Q: The target is an Hpt domain-containing protein from Spongiibacter: MTTIDQQQYDELRRVMGSDIGVLVASFERDCQQRIADAQDAFAANDFERLRRIAHTLKGGALGMAALALAEECKCLEGAAKDTDSAAANLALRRVEEHLATTLRVLRERC

The starting design is a 68-residue minibinder: MKEFYDDLKEFLLNAAVAILGPKKLKSYEKIKDEAEKIVKEAIENGLDDEEIRKKFLEFLRDVRKDKQ

Predicted starting complex, target first:
Amino acid sequence: MTTIDQQQYDELRRVMGSDIGVLVASFERDCQQRIADAQDAFAANDFERLRRIAHTLKGGALGMAALALAEECKCLEGAAKDTDSAAANLALRRVEEHLATTLRVLRERC
Amino acid sequence: MKEFYDDLKEFLLNAAVAILGPKKLKSYEKIKDEAEKIVKEAIENGLDDEEIRKKFLEFLRDVRKDKQ
């Protein structure tokens, strides 16, 4: 799984023009907030809330052409749906790690 | 398929905010309505992922035109 689908990201960059940097910054802020919310939901054993947060994260990742991150968010969503606490914990950690990598790549390939 | 459309809704709104900036607050309600309309029409017409993506990009291009 590639970190970014370059063709999709290039199409997005052409449409966004000079605003692409603002979009990437907004994506970072939204993801950081939603990861914090997911950590709270996990600590409270609120797996329905965790599922909804993971779903939203997946959508943002797909919109940014961040395919690897989207797959990790899909894993988190599935683990939450299944109320599998161990799998959800691992998937949440992988989402955190993949976000950092994804943001670096998105900035480099502007 | 329907989940894919819902997944992109938040992204579409965030991208529009990035284009317009915070001082266009009244325009955000209109943009939210149009984004939901586009997604609903995509579902009703059975558009595949590539067609949805093209509708998504057209929407953002139109938002940029209104900025100018």

How does it sit?

A: Its first helix lays Phe11 against target Leu12, Gly63 and Met64. On its third, Arg53 pairs with target Glu11, and Arg64 and Lys67 with target Asp19. All structures here, and all verdicts on binding, are computed rather than measured.

Q: Binder Asp7 touches target His55, Lys58 and Gly59, Asn14 target Asp30, and Ile19 target Met16. Is binding up, down or flat with glutamate in place of Asp7, tyrosine in place of Asn14 and histidine in place of Ile19?

A: Far down, by prediction. The model cannot place this design reliably, so no contacts explain why.

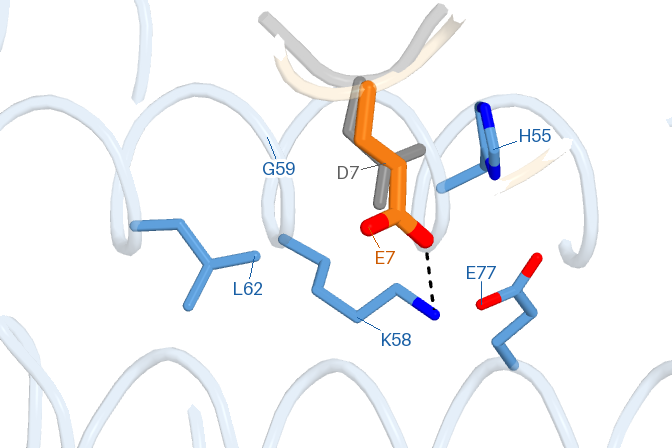
Glutamate in place of binder Asp7, with the old side chain gray, the new one orange, and target residues including His55 and Lys58 blue. In every panel, a dashed line is a polar contact in that particular model; the text goes by what most predictions agree on, which may be fewer bonds.

Q: Should I expect a boost from methionine in place of Phe11, the ring against target Met64, and arginine in place of Lys32, which has no steady contact?

A: No, expect about the same binding. The binder shifts, and Met11 meets target Arg34, Thr56 and Gly60. The starting design remains the current lead.

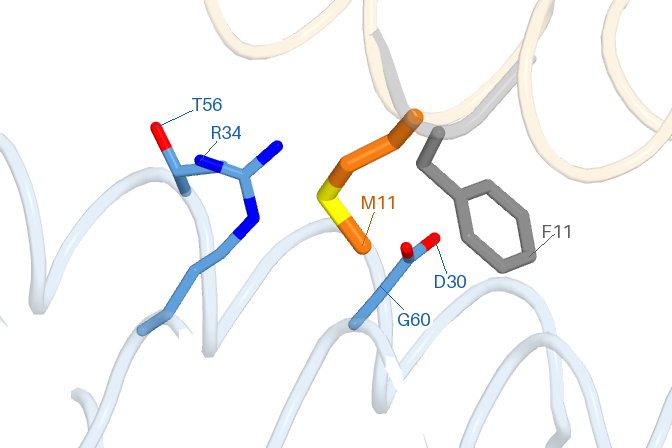
Methionine in place of binder Phe11, overlaid in the new pose, near target Arg34, Thr56 and Gly60.

Q: Binder Ala15 touches target Leu23, Val17 has no steady partner, and Arg64 holds target Val15, Met16 and Asp19. Would histidine in place of Ala15, with lysine in place of both Val17 and Arg64, raise or lower binding?

A: Raise it greatly, the prediction says, and this becomes the current lead. His15 rests against target Leu23, Ser26, Phe27 and Asp30 and hydrogen-bonds to Ser26, while Lys64 keeps the salt bridge. Histidine may fill space that alanine leaves empty, though no change is isolated.

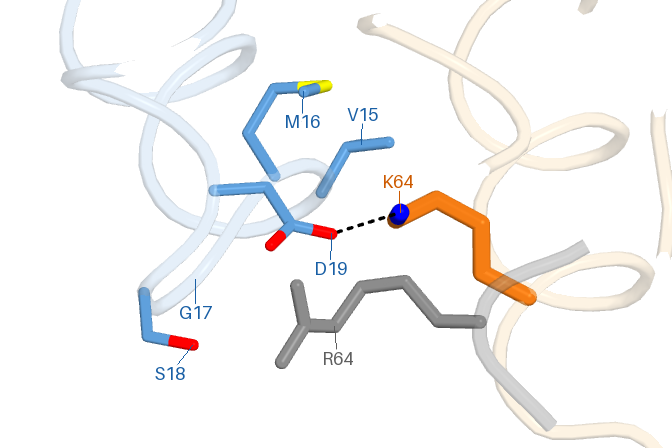
Lysine in place of binder Arg64, near target Val15, Met16 and Asp19.

Q: Binder Phe11 now touches target Leu23, Gly60, Gly63 and Met64, and Leu60 grazes target Val15. Is the target held less tightly with threonine in place of Phe11, tryptophan in place of His15 and tyrosine in place of Leu60?

A: Yes, much less tightly in the model. Both new rings find hydrophobic partners, but Thr11 trades nonpolar packing for a hydrogen bond to target Arg34, possibly a poor exchange.

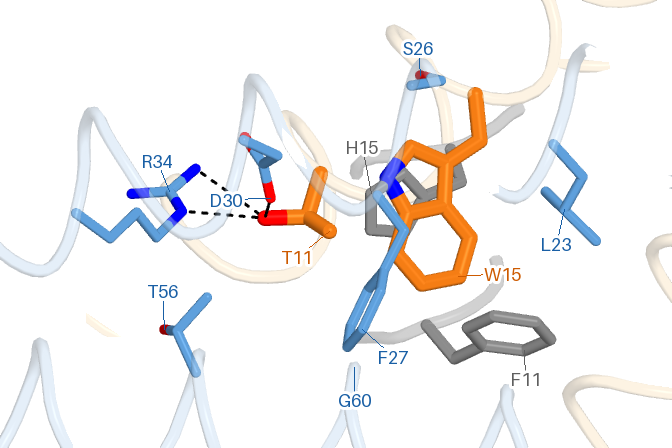
Tryptophan in place of binder His15 and threonine in place of Phe11, near target Leu23, Phe27 and Arg34.

Q: Binder Phe4 touches target Leu62, Glu10 target His55 and Thr56, and Asn14 target Arg34. Do isoleucine in place of Phe4, aspartate in place of Glu10 and tyrosine in place of Asn14 make a poorer binder?

A: Yes, a far poorer one is predicted. The shorter Asp10 loses contact, Ile4 only grazes target His55, and Tyr14 leans on target Asp30. The lost hydrogen bonds to target Thr56 and Arg34 may matter.

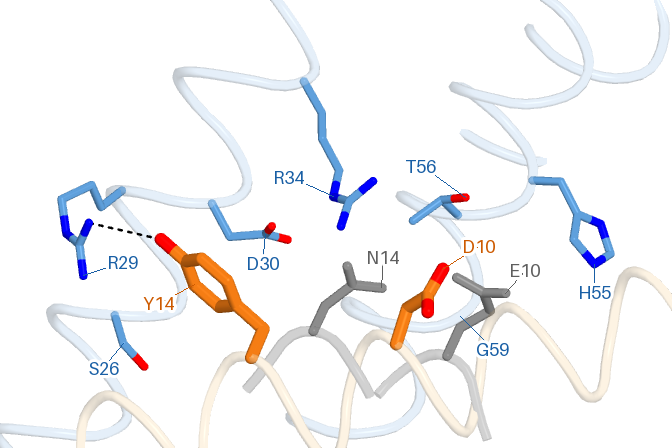
Tyrosine in place of binder Asn14 and aspartate in place of Glu10, near target Asp30, Arg34 and Thr56.

Q: Binder Glu3 pairs with target Lys58, Arg61 touches target Val15, and Lys64 pairs with target Asp19. How is the favourability of binding affected by threonine in place of Glu3, lysine in place of Arg61 and methionine in place of Lys64?

A: It is computed to fall steeply. Met64 still lies against target Val15 and Met16, but Thr3 and Lys61 hardly reach the target. The missing salt bridges are a plausible cause.

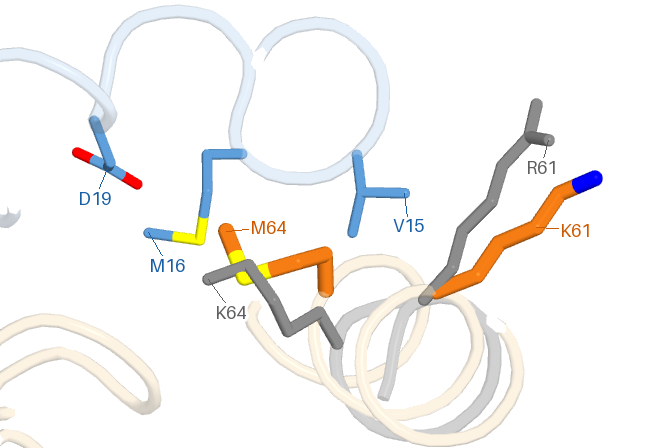
Methionine in place of binder Lys64 and lysine in place of Arg61, near target Val15, Met16 and Asp19.

Q: Binder Phe4 sits on target Leu62, while Lys54 and Leu60 skim target Glu11 and Val15. Up, down or flat for tyrosine in place of Phe4, serine in place of Lys54 and isoleucine in place of Leu60?

A: Sharply down, as modelled. Tyr4 hydrogen-bonds to target His55, Ile60 meets target Met16, and Ser54 has no steady partner. These contacts don't explain the drop.

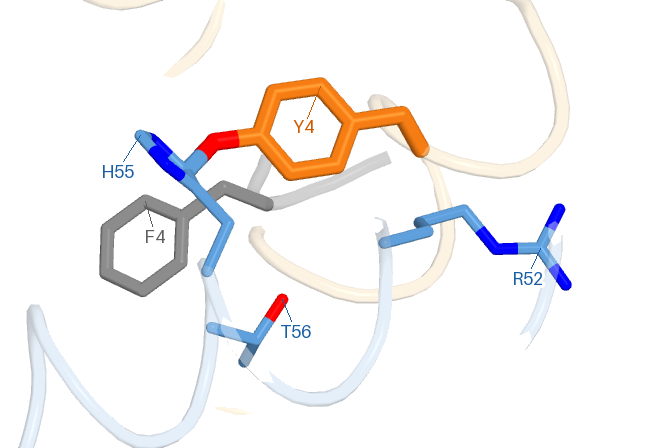
Tyrosine in place of binder Phe4, overlaid in the new pose, near target Arg52, His55 and Thr56.

Q: Binder Glu3 and Lys64 form salt bridges, and Asp6 brushes target His55. Should I expect a boost from arginine in place of Glu3, leucine in place of Asp6 and glutamate in place of Lys64?

A: No, expect a large decline. Arg3 lands beside target Arg52 and Glu64 beside target Asp19, so like charges probably repel at both sites.

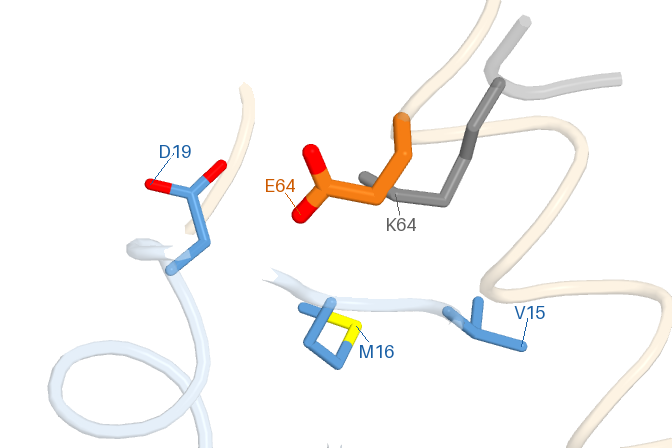
Glutamate in place of binder Lys64, near target Val15, Met16 and Asp19.

Q: Binder Phe11 and His15 share target Leu23, and Glu3 holds target Lys58. Would glutamine in place of Glu3, alanine in place of Phe11 and arginine in place of His15 raise or lower binding?

A: Lower it greatly, by prediction. Arg15 pairs with target Asp30 but lacks the hydrogen bond to target Ser26, Gln3 loses contact, and Ala11 seems too small to replace the ring.

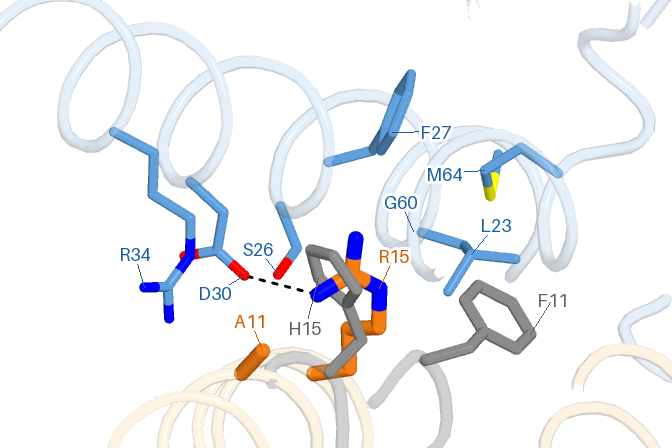
Arginine in place of binder His15 and alanine in place of Phe11, near target Leu23, Ser26 and Asp30.

Q: Binder Arg53 bonds to target Glu11 and the backbone of target Gln8, Leu62 and Gly63; Leu57 touches target Glu11 and Leu12. Is binding less tight with phenylalanine in place of Arg53 and valine in place of Leu57?

A: Yes, less tight in the model. Val57 keeps the same partners and Phe53 settles against target Gln8, Glu11, Leu12 and Gly63, so the cost probably lies in arginine's lost salt bridge and hydrogen bonds.

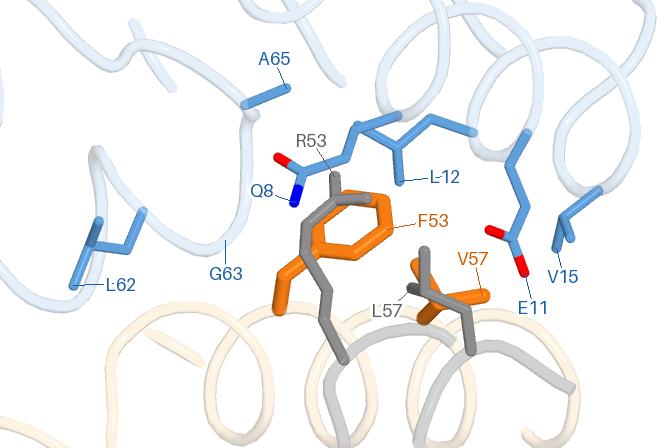
Phenylalanine in place of binder Arg53 and valine in place of Leu57, near target Gln8, Glu11 and Leu12.

Q: Binder Asp7 and Arg53 pair with target Lys58 and Glu11, and Phe11 covers target Gly60. Do methionine in place of Asp7, tyrosine in place of Phe11 and serine in place of Arg53 make a poorer binder?

A: Yes, a much poorer one is expected. Met7 finds target Ile53 and Tyr11 target Asp30 and Gly60, which apparently cannot offset removing both charged side chains.

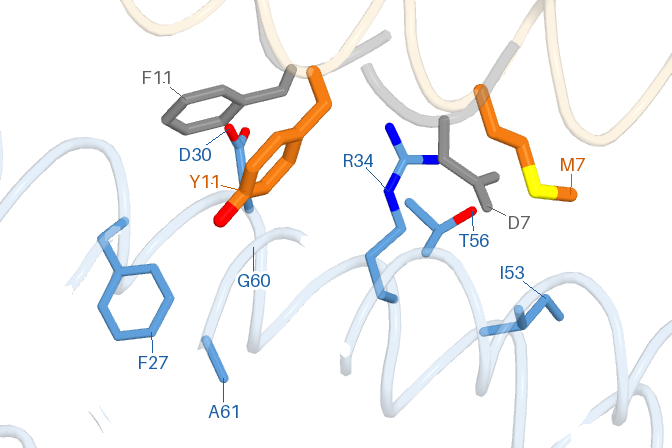
Tyrosine in place of binder Phe11 and methionine in place of Asp7, overlaid in the new pose, near target Asp30, Ile53 and Gly60.

Q: Binder Asp6 skims target His55, while Arg53 and Lys64 hold target Glu11 and Asp19. How does favourability respond to glutamine in place of Asp6, glutamate in place of Arg53 and isoleucine in place of Lys64?

A: It is predicted to plunge, and no reliable arrangement emerges. Losing positive charges opposite those target acids may be why.

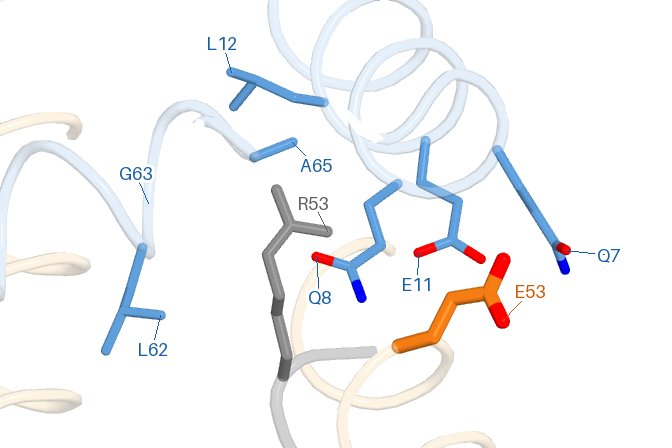
Glutamate in place of binder Arg53, overlaid on the earlier pose, near target Gln8 and Glu11.

Q: Binder Phe11 lies on target Leu23 and Met64, and Leu57 on target Glu11 and Leu12. Up, down or flat for serine in place of Phe11 and tyrosine in place of Leu57?

A: Far down, as computed. Ser11 hydrogen-bonds to target Asp30 and Arg34, and Tyr57 reaches target Met16 and Leu23. The binder shifts and Arg53 releases target Gln8 and Glu11, which likely contributes.

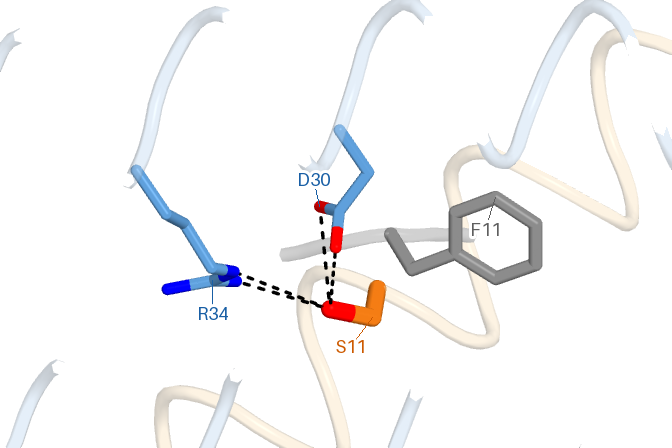
Serine in place of binder Phe11, overlaid in the new pose, near target Asp30 and Arg34.

Q: Binder Lys54 grazes target Glu11, Arg61 touches target Val15, and Phe11 sits as before. Should I expect a boost from methionine in place of Phe11, glutamate in place of Lys54 and lysine in place of Arg61?

A: No, expect little difference, so the current lead stays. Lys61 keeps target Val15, and Met11 meets target Asp30, Thr56 and Gly60. A long nonpolar chain seems an adequate substitute for the ring.

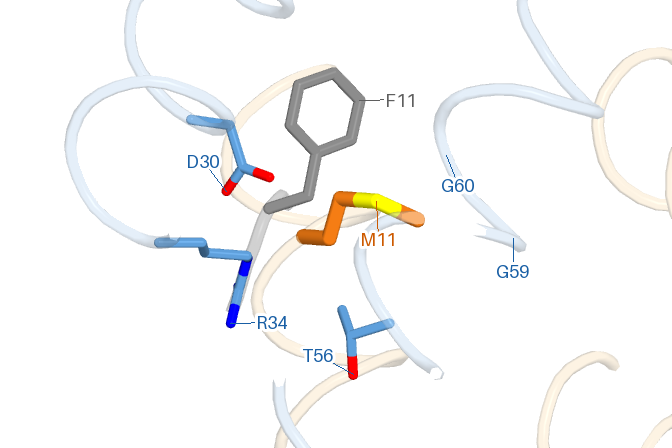
Methionine in place of binder Phe11, overlaid in the new pose, near target Asp30, Thr56 and Gly60.

Q: Binder His15 nestles among target Leu23, Ser26, Phe27 and Asp30, Ile31 has no steady partner, and Arg61 touches target Val15. Would glutamate in place of His15, tyrosine in place of Ile31 and lysine in place of Arg61 raise or lower binding?

A: Lower it a great deal, the model says. Glu15 still bonds to target Ser26, but leaves target Phe27 and is probably repelled by target Asp30.

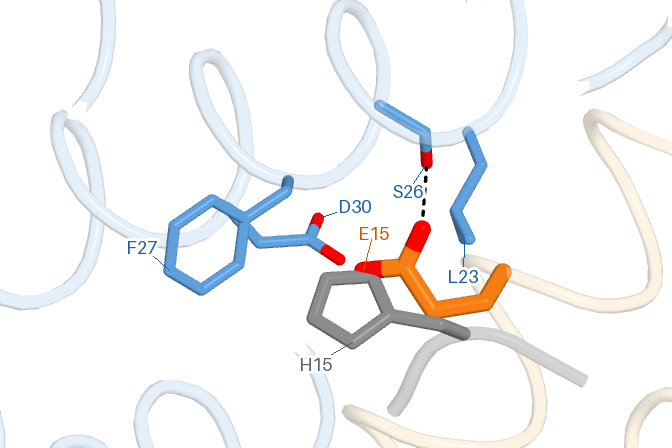
Glutamate in place of binder His15, near target Ser26, Phe27 and Asp30.

Q: Binder Glu3 lies near target Lys58 and Glu77, Phe4 on target Leu62, and Phe11 over target Gly60. Is binding less tight with threonine in place of Glu3, tyrosine in place of Phe4 and methionine in place of Phe11?

A: No, it is predicted to be tighter, making this the current lead. Thr3 brushes target Arg52, Tyr4 covers target His55 and Thr56, and Met11 target Asp30 and Gly60. New bonds from binder Lys2 and Asp7 to target Arg52 and Arg34 may help. Each change also appears in a design that gains nothing, so context seems to matter.

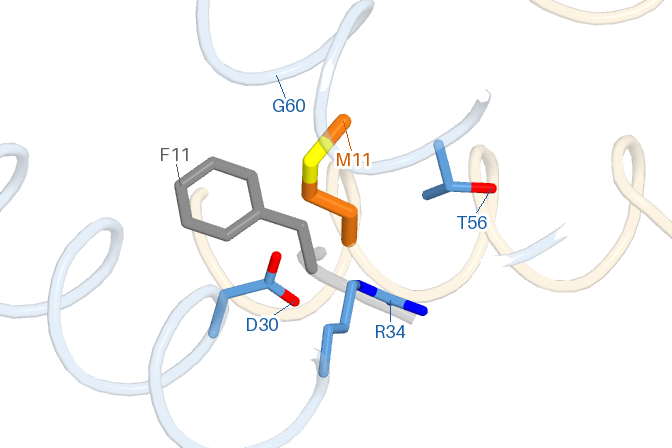
Methionine in place of binder Phe11, overlaid in the new pose, near target Asp30, Arg34 and Gly60.

Q: Binder Val39 has no steady contact, and Phe56 rests on target Gly63 and Met64. Do alanine in place of Val39 and glutamine in place of Phe56 make a poorer binder?

A: No, a better one is predicted, and both changes are kept. Gln56 hydrogen-bonds to the backbone of target Gly59, and binder Asp49 pairs with target Lys58. Glycine leaves backbone accessible, which may suit an amide, though neither change is isolated.

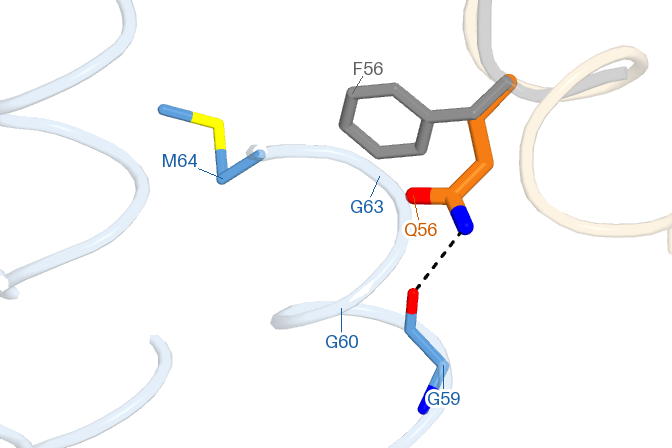
Glutamine in place of binder Phe56, near target Gly59, Gly63 and Met64.

Q: Which design is best overall?

A: That one, predicted to bind far better than the start: MKTYYDDLKEMLLNHAKAILGPKKLKSYEKIKDEAEKIAKEAIENGLDDEEIRKKQLEFLRDVKKDKQ

It carries Thr3, Tyr4, Met11, His15, Lys17, Ala39, Gln56 and Lys64.

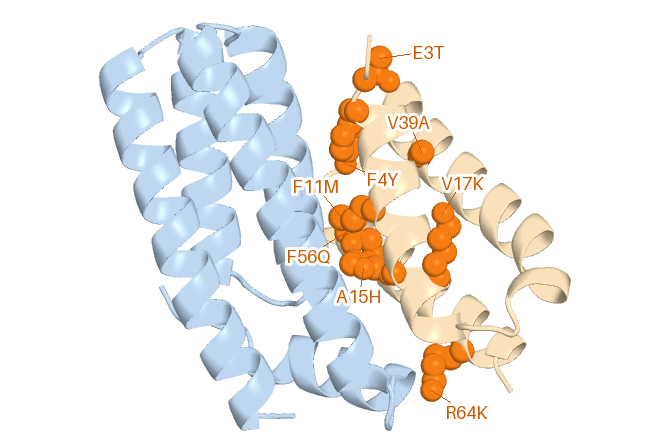
The final complex, target pale blue and binder pale orange, with side chains that differ from the start as orange spheres.

Q: What does this target want from a binder?

A: On the binder's first helix, the predictions favor methionine or phenylalanine at 11, over target Gly60, and histidine at 15, against target Leu23, Ser26 and Phe27. They also favor acids at 7 and 10 facing target Arg34, and tyrosine at 4 when Thr3 and Met11 accompany it. On the third helix, they favor positive charges at 53 and 64 for target Glu11 and Asp19, leucines at 57 and 60 for target Leu12 and Met16, and glutamine at 56, alongside Ala39.

They disfavor small or hydroxyl-bearing residues at 11, acids at 15 or 64, and losing the positive charge at 53 or 64. Because the changes come in groups, each preference is an inference.